Target, a DUF4440 domain-containing protein: MNPYLQEVIDLHEQIEALFRSGEAQVEGMVERFHPDFSMITPSGVEVGLQDVAVLFAQRAGSQPGLSIELTELQALAQWPDGALIRYRETHRRPGQDATTRISTALFSLQGDQVLWRHLHETWAA

Starting nanobody: QVQLVESGGGLVQPGGSLRLSCAASGFSFDIYSMTWVRQAPGKGPEWIAVISNGIVIKRTDSTKGRFTISRDNAKNTLYLQMTSLKPEDTALYYCAKIEVDEDDNFSSYRGPGTQVTVSS

Predicted starting complex, target first:
């Protein structure tokens, strides 16, 4: 398995467990990110790792019944110590319409550790 | 009217300790995530720790467990206990309230900060 594609899958499994029931380690999830991580949210705002940590902590256990589906995972580019991955992310919750975002993620590799370096997301049309 | 006012900074010798306080008003303190951030001269901001829903998240490399975030909801006060201080801990320290809504819209409010200077 391509380690960058696997990291996208693995982190989203942890996000799903965290948001659904609080059954993930927030500190360990934050360690998957480069210290200089930045993200463009679907609303077009640039945020950093501190904001992601707040999002993880605030949403822990807050979304019972949440499922996250990843589709169209593909490596747009890959080099010796990084990759650019594109995917679609659909959230489904009881009593709410499903939402889908299209994401492009930049990864770096430090030693053996895959780190999220930058993420750009948009709402799917 | 959200207000955050930091205090407890000052000049301290290497190896010393300080306890920073952040007095909060204008919002329901106990339900919001709070964070400590520092900014050293000529450097970008560096977040230290987040406390939310009883969950504490620390940035592991920069403080190596020397700093502890806590809150007292009855006093609407956030704390940062700092120990074994080093000259590289010299920075402006400020607290912030960070909110994220269901659509991933982030907003933040921060105080003016309190200066910590570690020097012999």
């Amino acid at each position: 398995m391509n380690p960058y594609l696997q990291e996208v899958i693995d982190l989203h499994e942890q996000i799903e467990a965290l948001f659904r029931s609080g059954e993930a380690q927030v500190e360990g999830m934050v360690e998957r990110f480069h210290p200089d991580f930045s993200m463009i949210t679907p609303s077009g705002v640039e945020v950093g790792l501190q904001d992601v940590a707040v999002l993880f902590a605030q949403r822990a256990g807050s979304q019972p019944g949440l499922s996250i589906e990843l589709t169209e995972l593909q490596a747009l580019a890959q080099w010796p110590d990084g990759a650019l991955i594109r995917y679609r992310e659909t959230h489904r919750r009881p009593g709410q319409d499903a939402t889908t975002r299209i994401s492009t993620a930049l990864f770096s590799l430090q030693g053996d550790q895959v780190l999220w370096r930058h993420l750009h997301e948009t709402w799917a049309a | 009217q959200v207000q955050l006012v930091e205090s407890g900074g000052g000049l301290v010798q290497p190896g010393g300790s300080l306890r920073l306080s952040c007095a909060a008003s204008g919002f329901s303190f106990d339900i919001y995530s709070m964070t400590w951030v520092r900014q050293a001269p000529g450097k970008g901001p560096e977040w230290i720790a987040v406390i939310s829903n009883g969950i504490v998240i620390k940035r592991t490399d920069s403080t190596k467990g020397r700093f502890t975030i806590s809150r007292d909801n009855a006093k609407n006060t956030l704390y940062l206990q700092m120990t074994s201080l080093k000259p590289e801990d010299t920075a402006l320290y400020y607290c912030a309230k960070i909110e994220v809504d269901e659509d991933d819209n982030f907003s933040s409010y921060r105080g003016p900060g309190t200066q910590v200077t570690v020097s012999s």

All structures and binding outcomes here are computer predictions, not measurements.

## Trial 1: T35R, I98L, D101N

In the binder, numbered sequentially, CDR1 Thr35 touches target Gln50. In CDR3, Ile98 rests against target Gln50 and Val54, and the Asp101 backbone hydrogen-bonds to target Arg59. With all three swapped, the design comes out far behind in the prediction, so the start remains the reference, the best design so far. No reliable pose emerges. Arginine may crowd target Gln50, but the swaps cannot be judged separately.

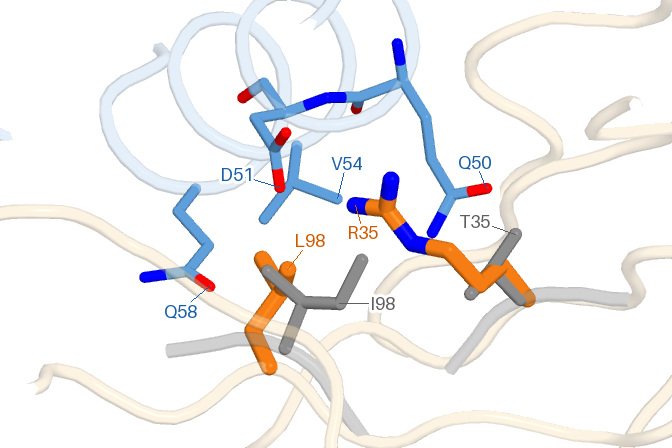
I98L and T35R overlaid on the reference pose, with old side chains gray, new ones orange, and target Gln50, Asp51, Val54 and Gln58 blue. Throughout, dashed lines are the polar contacts of just the one model drawn; the text counts only contacts that most of the models share.

## Trial 2: D104Y

Binder Asp104, in CDR3, forms salt bridges with target Arg59 and Arg101, though it also lies near the target's like-charged Glu121. Tyrosine here is predicted to weaken binding. It meets target Thr41, Leu55 and Trp123 and hydrogen-bonds to Arg101, which probably does not repay the loss of two salt bridges.

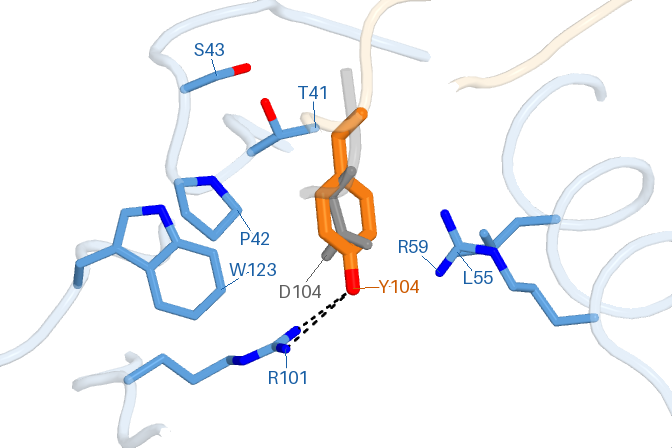
D104Y among target Thr41, Leu55, Arg59, Arg101 and Trp123.

## Trial 3: D104W

The same salt-bridging aspartate becomes tryptophan, and the variant comes out behind in the prediction. The ring lies against target Met39, Thr41, Pro42 and Leu55, while hydrogen bonds to target Gln58 and Ser43 disappear elsewhere. Both aromatic swaps suggest that charge matters more here than added surface.

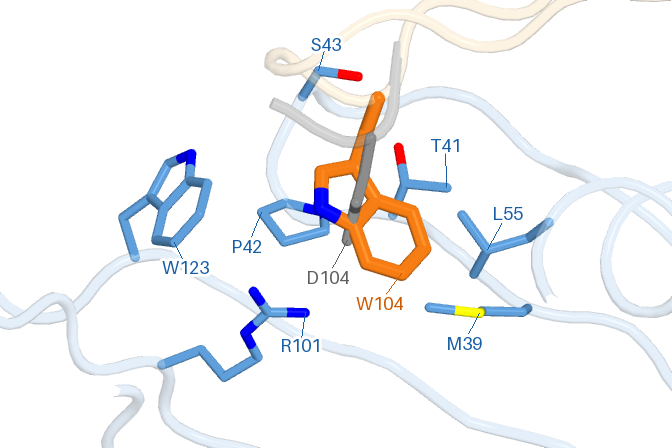
D104W with target Met39, Thr41, Pro42 and Leu55.

## Trial 4: S33V, E102D

Binder Ser33, in CDR1, touches and hydrogen-bonds to target Gln58, while CDR3 Glu102 only grazes target Arg59. Together the swaps are predicted to strengthen binding, and both enter the reference.

Val33 gives up the hydrogen bond but fits against Val54, Ala57 and Gln58 on a target helix. Binder Asp102 stays peripheral, and binder Lys64 gains salt bridges to target Glu27 and Glu31. Covering the helix's nonpolar face is a plausible benefit, although neither swap is tested alone.

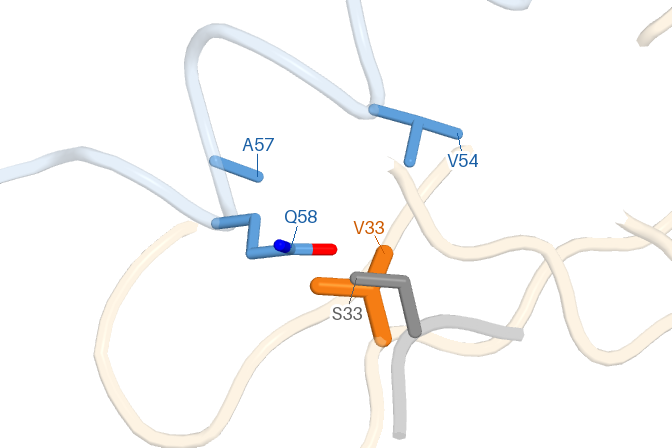
S33V beside target Val54, Ala57 and Gln58.

## Trial 5: F106P

The ring of binder Phe106, in CDR3, contacts target Thr41, Val47, Asp51 and Leu55. Proline puts the design behind the reference in the prediction. It reaches only Val47 and Asp51 of those four, so it is probably too small for the patch, and it may also constrain the loop.

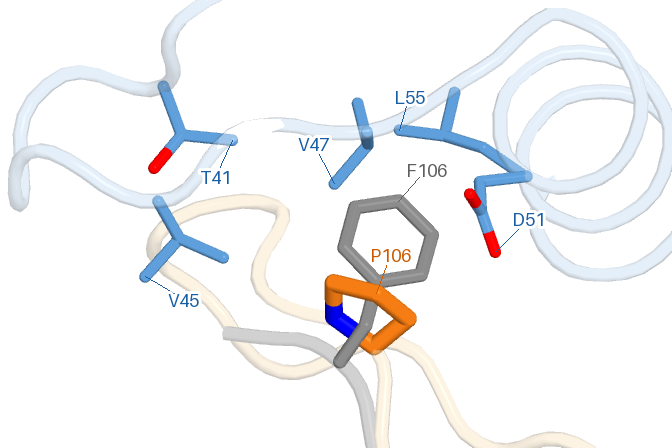
F106P with target Thr41, Val47, Asp51 and Leu55.

## Trial 6: K58Y

Binder Lys58, in CDR2, has no lasting contact with the target. Swapping it for tyrosine is predicted to weaken binding greatly. The ring reaches target Gln50, but binder Thr35 loses a hydrogen bond to that residue, and binder Val33 and Trp47 lose contact with target Gln58 and Val30, respectively. The added bulk may disturb the neighboring fit.

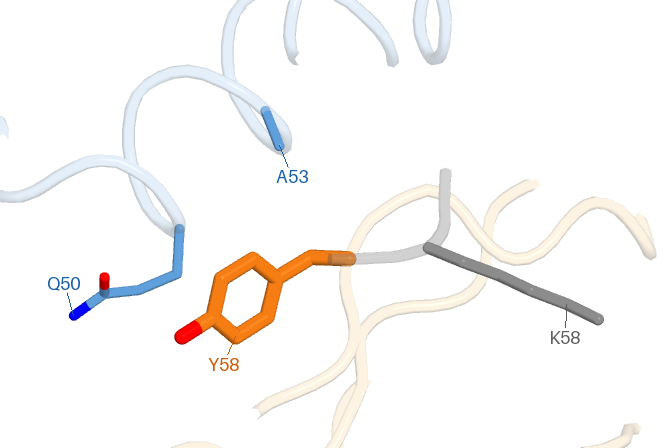
K58Y near target Gln50 and Ala53.

## Trial 7: S108Y

Binder Ser108, in CDR3, also makes no consistent target contact. The tyrosine variant comes out ahead in the prediction and becomes the reference. Tyr108 both leans on target Asp51 and hydrogen-bonds to it, apparently spanning a gap that serine cannot. Binder Asp104 also gains contact with target Thr41 and Pro42, though the salt bridge to target Glu31 is lost.

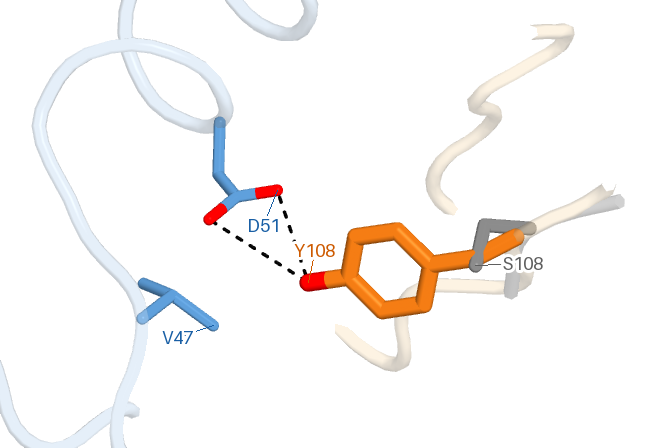
S108Y beside target Val47 and Asp51.

## Trial 8: V33L, V100I

Binder Val33 sits against target Val54, Ala57 and Gln58. Val100, in CDR3, touches target Leu55 and hydrogen-bonds through its backbone to Gln58. Enlarging both is predicted to weaken binding sharply. The variant cannot be placed with confidence, so crowding against the helix is only a possible explanation.

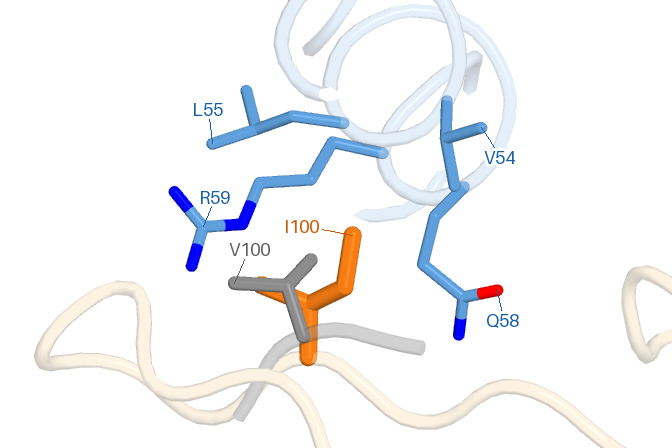
V100I with target Val54, Leu55, Gln58 and Arg59.

## Trial 9: V100I

This time only binder Val100, next to target Leu55 and Gln58, changes. The design comes out behind in the prediction. Isoleucine keeps both contacts and adds target Val54, but binder Phe106 loses target Leu55 and binder Asp104 loses target Pro42. One extra carbon may be enough to displace the loop. The steeper drop in trial 8 suggests that V33L adds a cost, at least in that pairing.

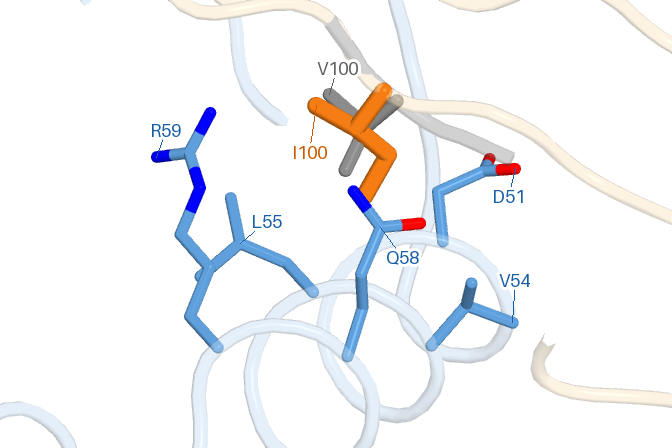
V100I amid target Asp51, Val54, Leu55, Gln58 and Arg59.

## Trial 10: G54R

Binder Gly54, in CDR2, has no regular partner on the target. Arginine leaves predicted binding about the same, and the reference is unchanged. The long side chain finds no stable contact either, which probably explains the tie.

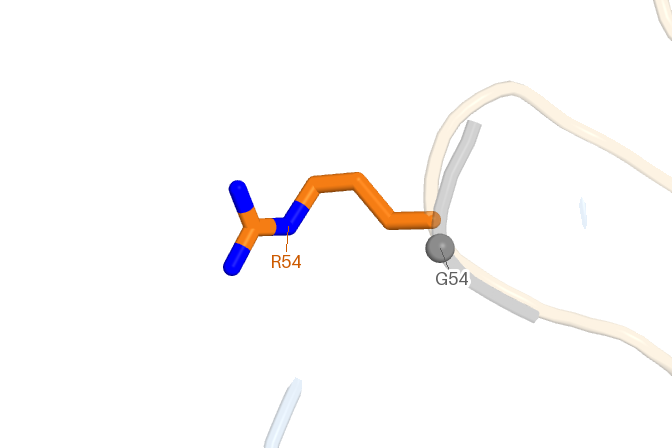
G54R, with no target residue near enough to show.

## Trial 11: V50I, D103L

Binder Val50, in CDR2, rests on target Ala53 and Val54, and the backbone of CDR3 Asp103 hydrogen-bonds to target Ser43. The pair comes out about level in the prediction and is not kept. Ile50 holds the same contacts, while Leu103 trades the hydrogen bond for contact with target Trp123. Gains and losses may cancel.

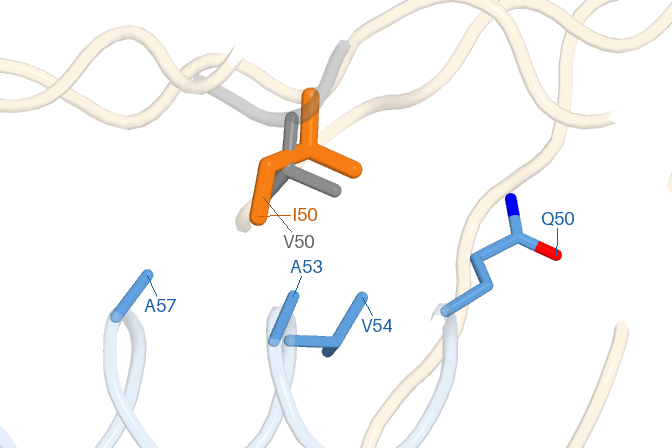
V50I beside target Gln50, Ala53, Val54 and Ala57.

## Trial 12: I55V, D102L, Y108F

Binder Ile55, in CDR2, contacts target Val26 and Ala57. Binder Asp102 brushes target Arg59, and binder Tyr108 touches and hydrogen-bonds to target Asp51. In the prediction, this variant falls far behind the reference. It has no dependable pose to explain why. The swaps shorten a nonpolar side chain, remove a charge and delete a hydroxyl, and any of these could matter.

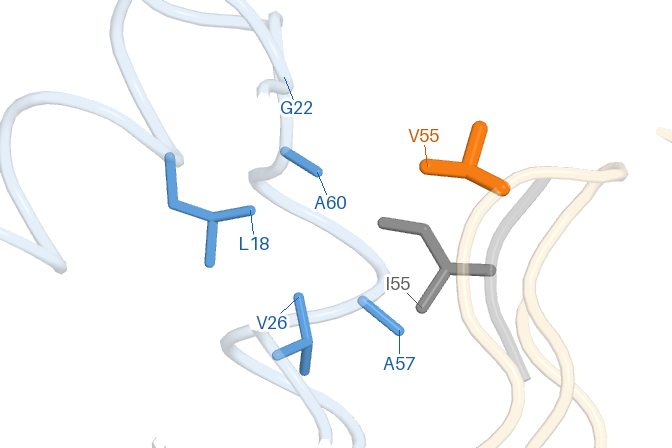
I55V overlaid on the reference pose, near target Leu18, Val26, Ala57 and Ala60.

## Trial 13: F106Y

Binder Phe106 now lies against target Val47, Asp51 and Leu55. Adding a hydroxyl makes little difference to predicted binding, so phenylalanine stays. Tyr106 loses target Leu55 but hydrogen-bonds to the backbone of target Asp51. Given the result with proline, an aromatic ring seems to be the useful feature.

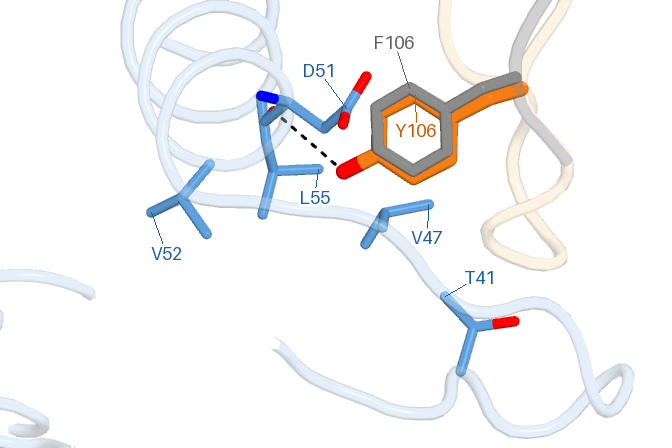
F106Y among target Val47, Asp51 and Leu55.

## Trial 14: Y108H

Histidine replaces binder Tyr108, the partner of target Asp51. The prediction is roughly a tie, and the reference keeps tyrosine. His108 retains the hydrogen bond without the packing, which suggests that the polar link is the more important part.

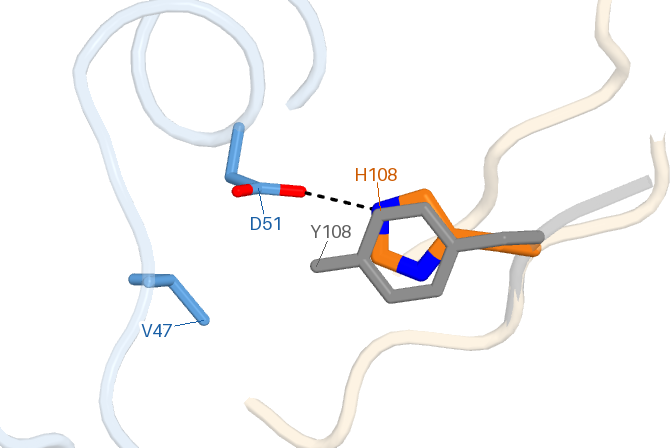
Y108H beside target Val47 and Asp51.

## Trial 15: G54R, I98T, E99R

Binder Gly54 lacks a stable contact, Ile98 touches target Gln50 and Val54, and its CDR3 neighbor Glu99 only skims target Gln58. The three swaps together come out ahead in the prediction and are kept.

Arg54 now hydrogen-bonds to the backbone of target Ser21 and Ala60 and lies against target Gly61. Nearby, binder Ser52 gains a hydrogen bond to the target's Ala57 backbone. Thr98 retains only target Val54, and Arg99 remains marginal. Because G54R alone changes little, the other swaps may shift the pose so that CDR2 can engage, but their separate roles are unknown.

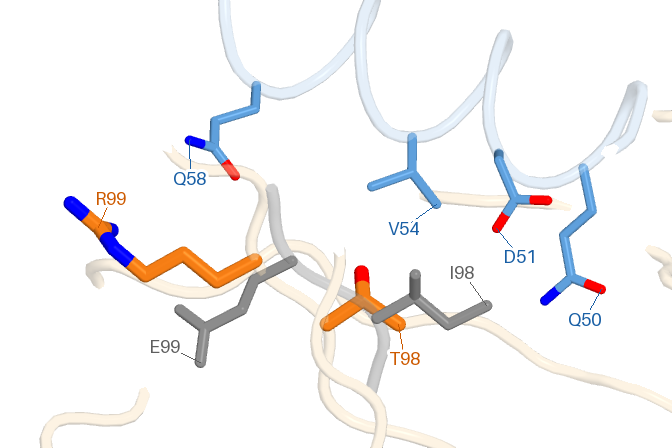
I98T and E99R near target Gln50, Asp51, Val54 and Gln58.

## What the predictions favor

The trial 15 design is the best overall and comes out far ahead of the start in the prediction. It carries S33V, G54R, I98T, E99R, E102D and S108Y.

Final sequence: QVQLVESGGGLVQPGGSLRLSCAASGFSFDIYVMTWVRQAPGKGPEWIAVISNRIVIKRTDSTKGRFTISRDNAKNTLYLQMTSLKPEDTALYYCAKTRVDDDDNFSYYRGPGTQVTVSS

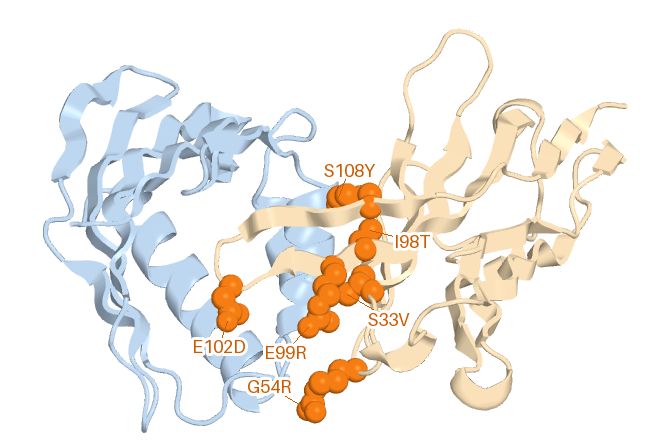
The final complex, with the target pale blue, the binder pale orange, and side chains that differ from the start as orange spheres.

The predictions favor a binder that covers the target helix from Gln50 to Arg59 with closely fitted nonpolar side chains. On the binder, these are valines at 33 and 100, Trp47, Ile55, Ile57, an aliphatic residue at 50 and an aromatic ring at 106.

Around that core, they favor specific polar partners: a negative charge at binder position 104 for target Arg59 and Arg101, and a hydrogen-bonding ring at 108 for target Asp51. Arginine at binder position 54 can reach the target backbone, but does so here only alongside I98T and E99R.

The binder changes to avoid are aromatics at 104, proline at 106, tyrosine at 58 and extra bulk at 100, especially with leucine at 33. A new contact tends not to improve predicted binding when it costs salt bridges or loosens the fit along the helix.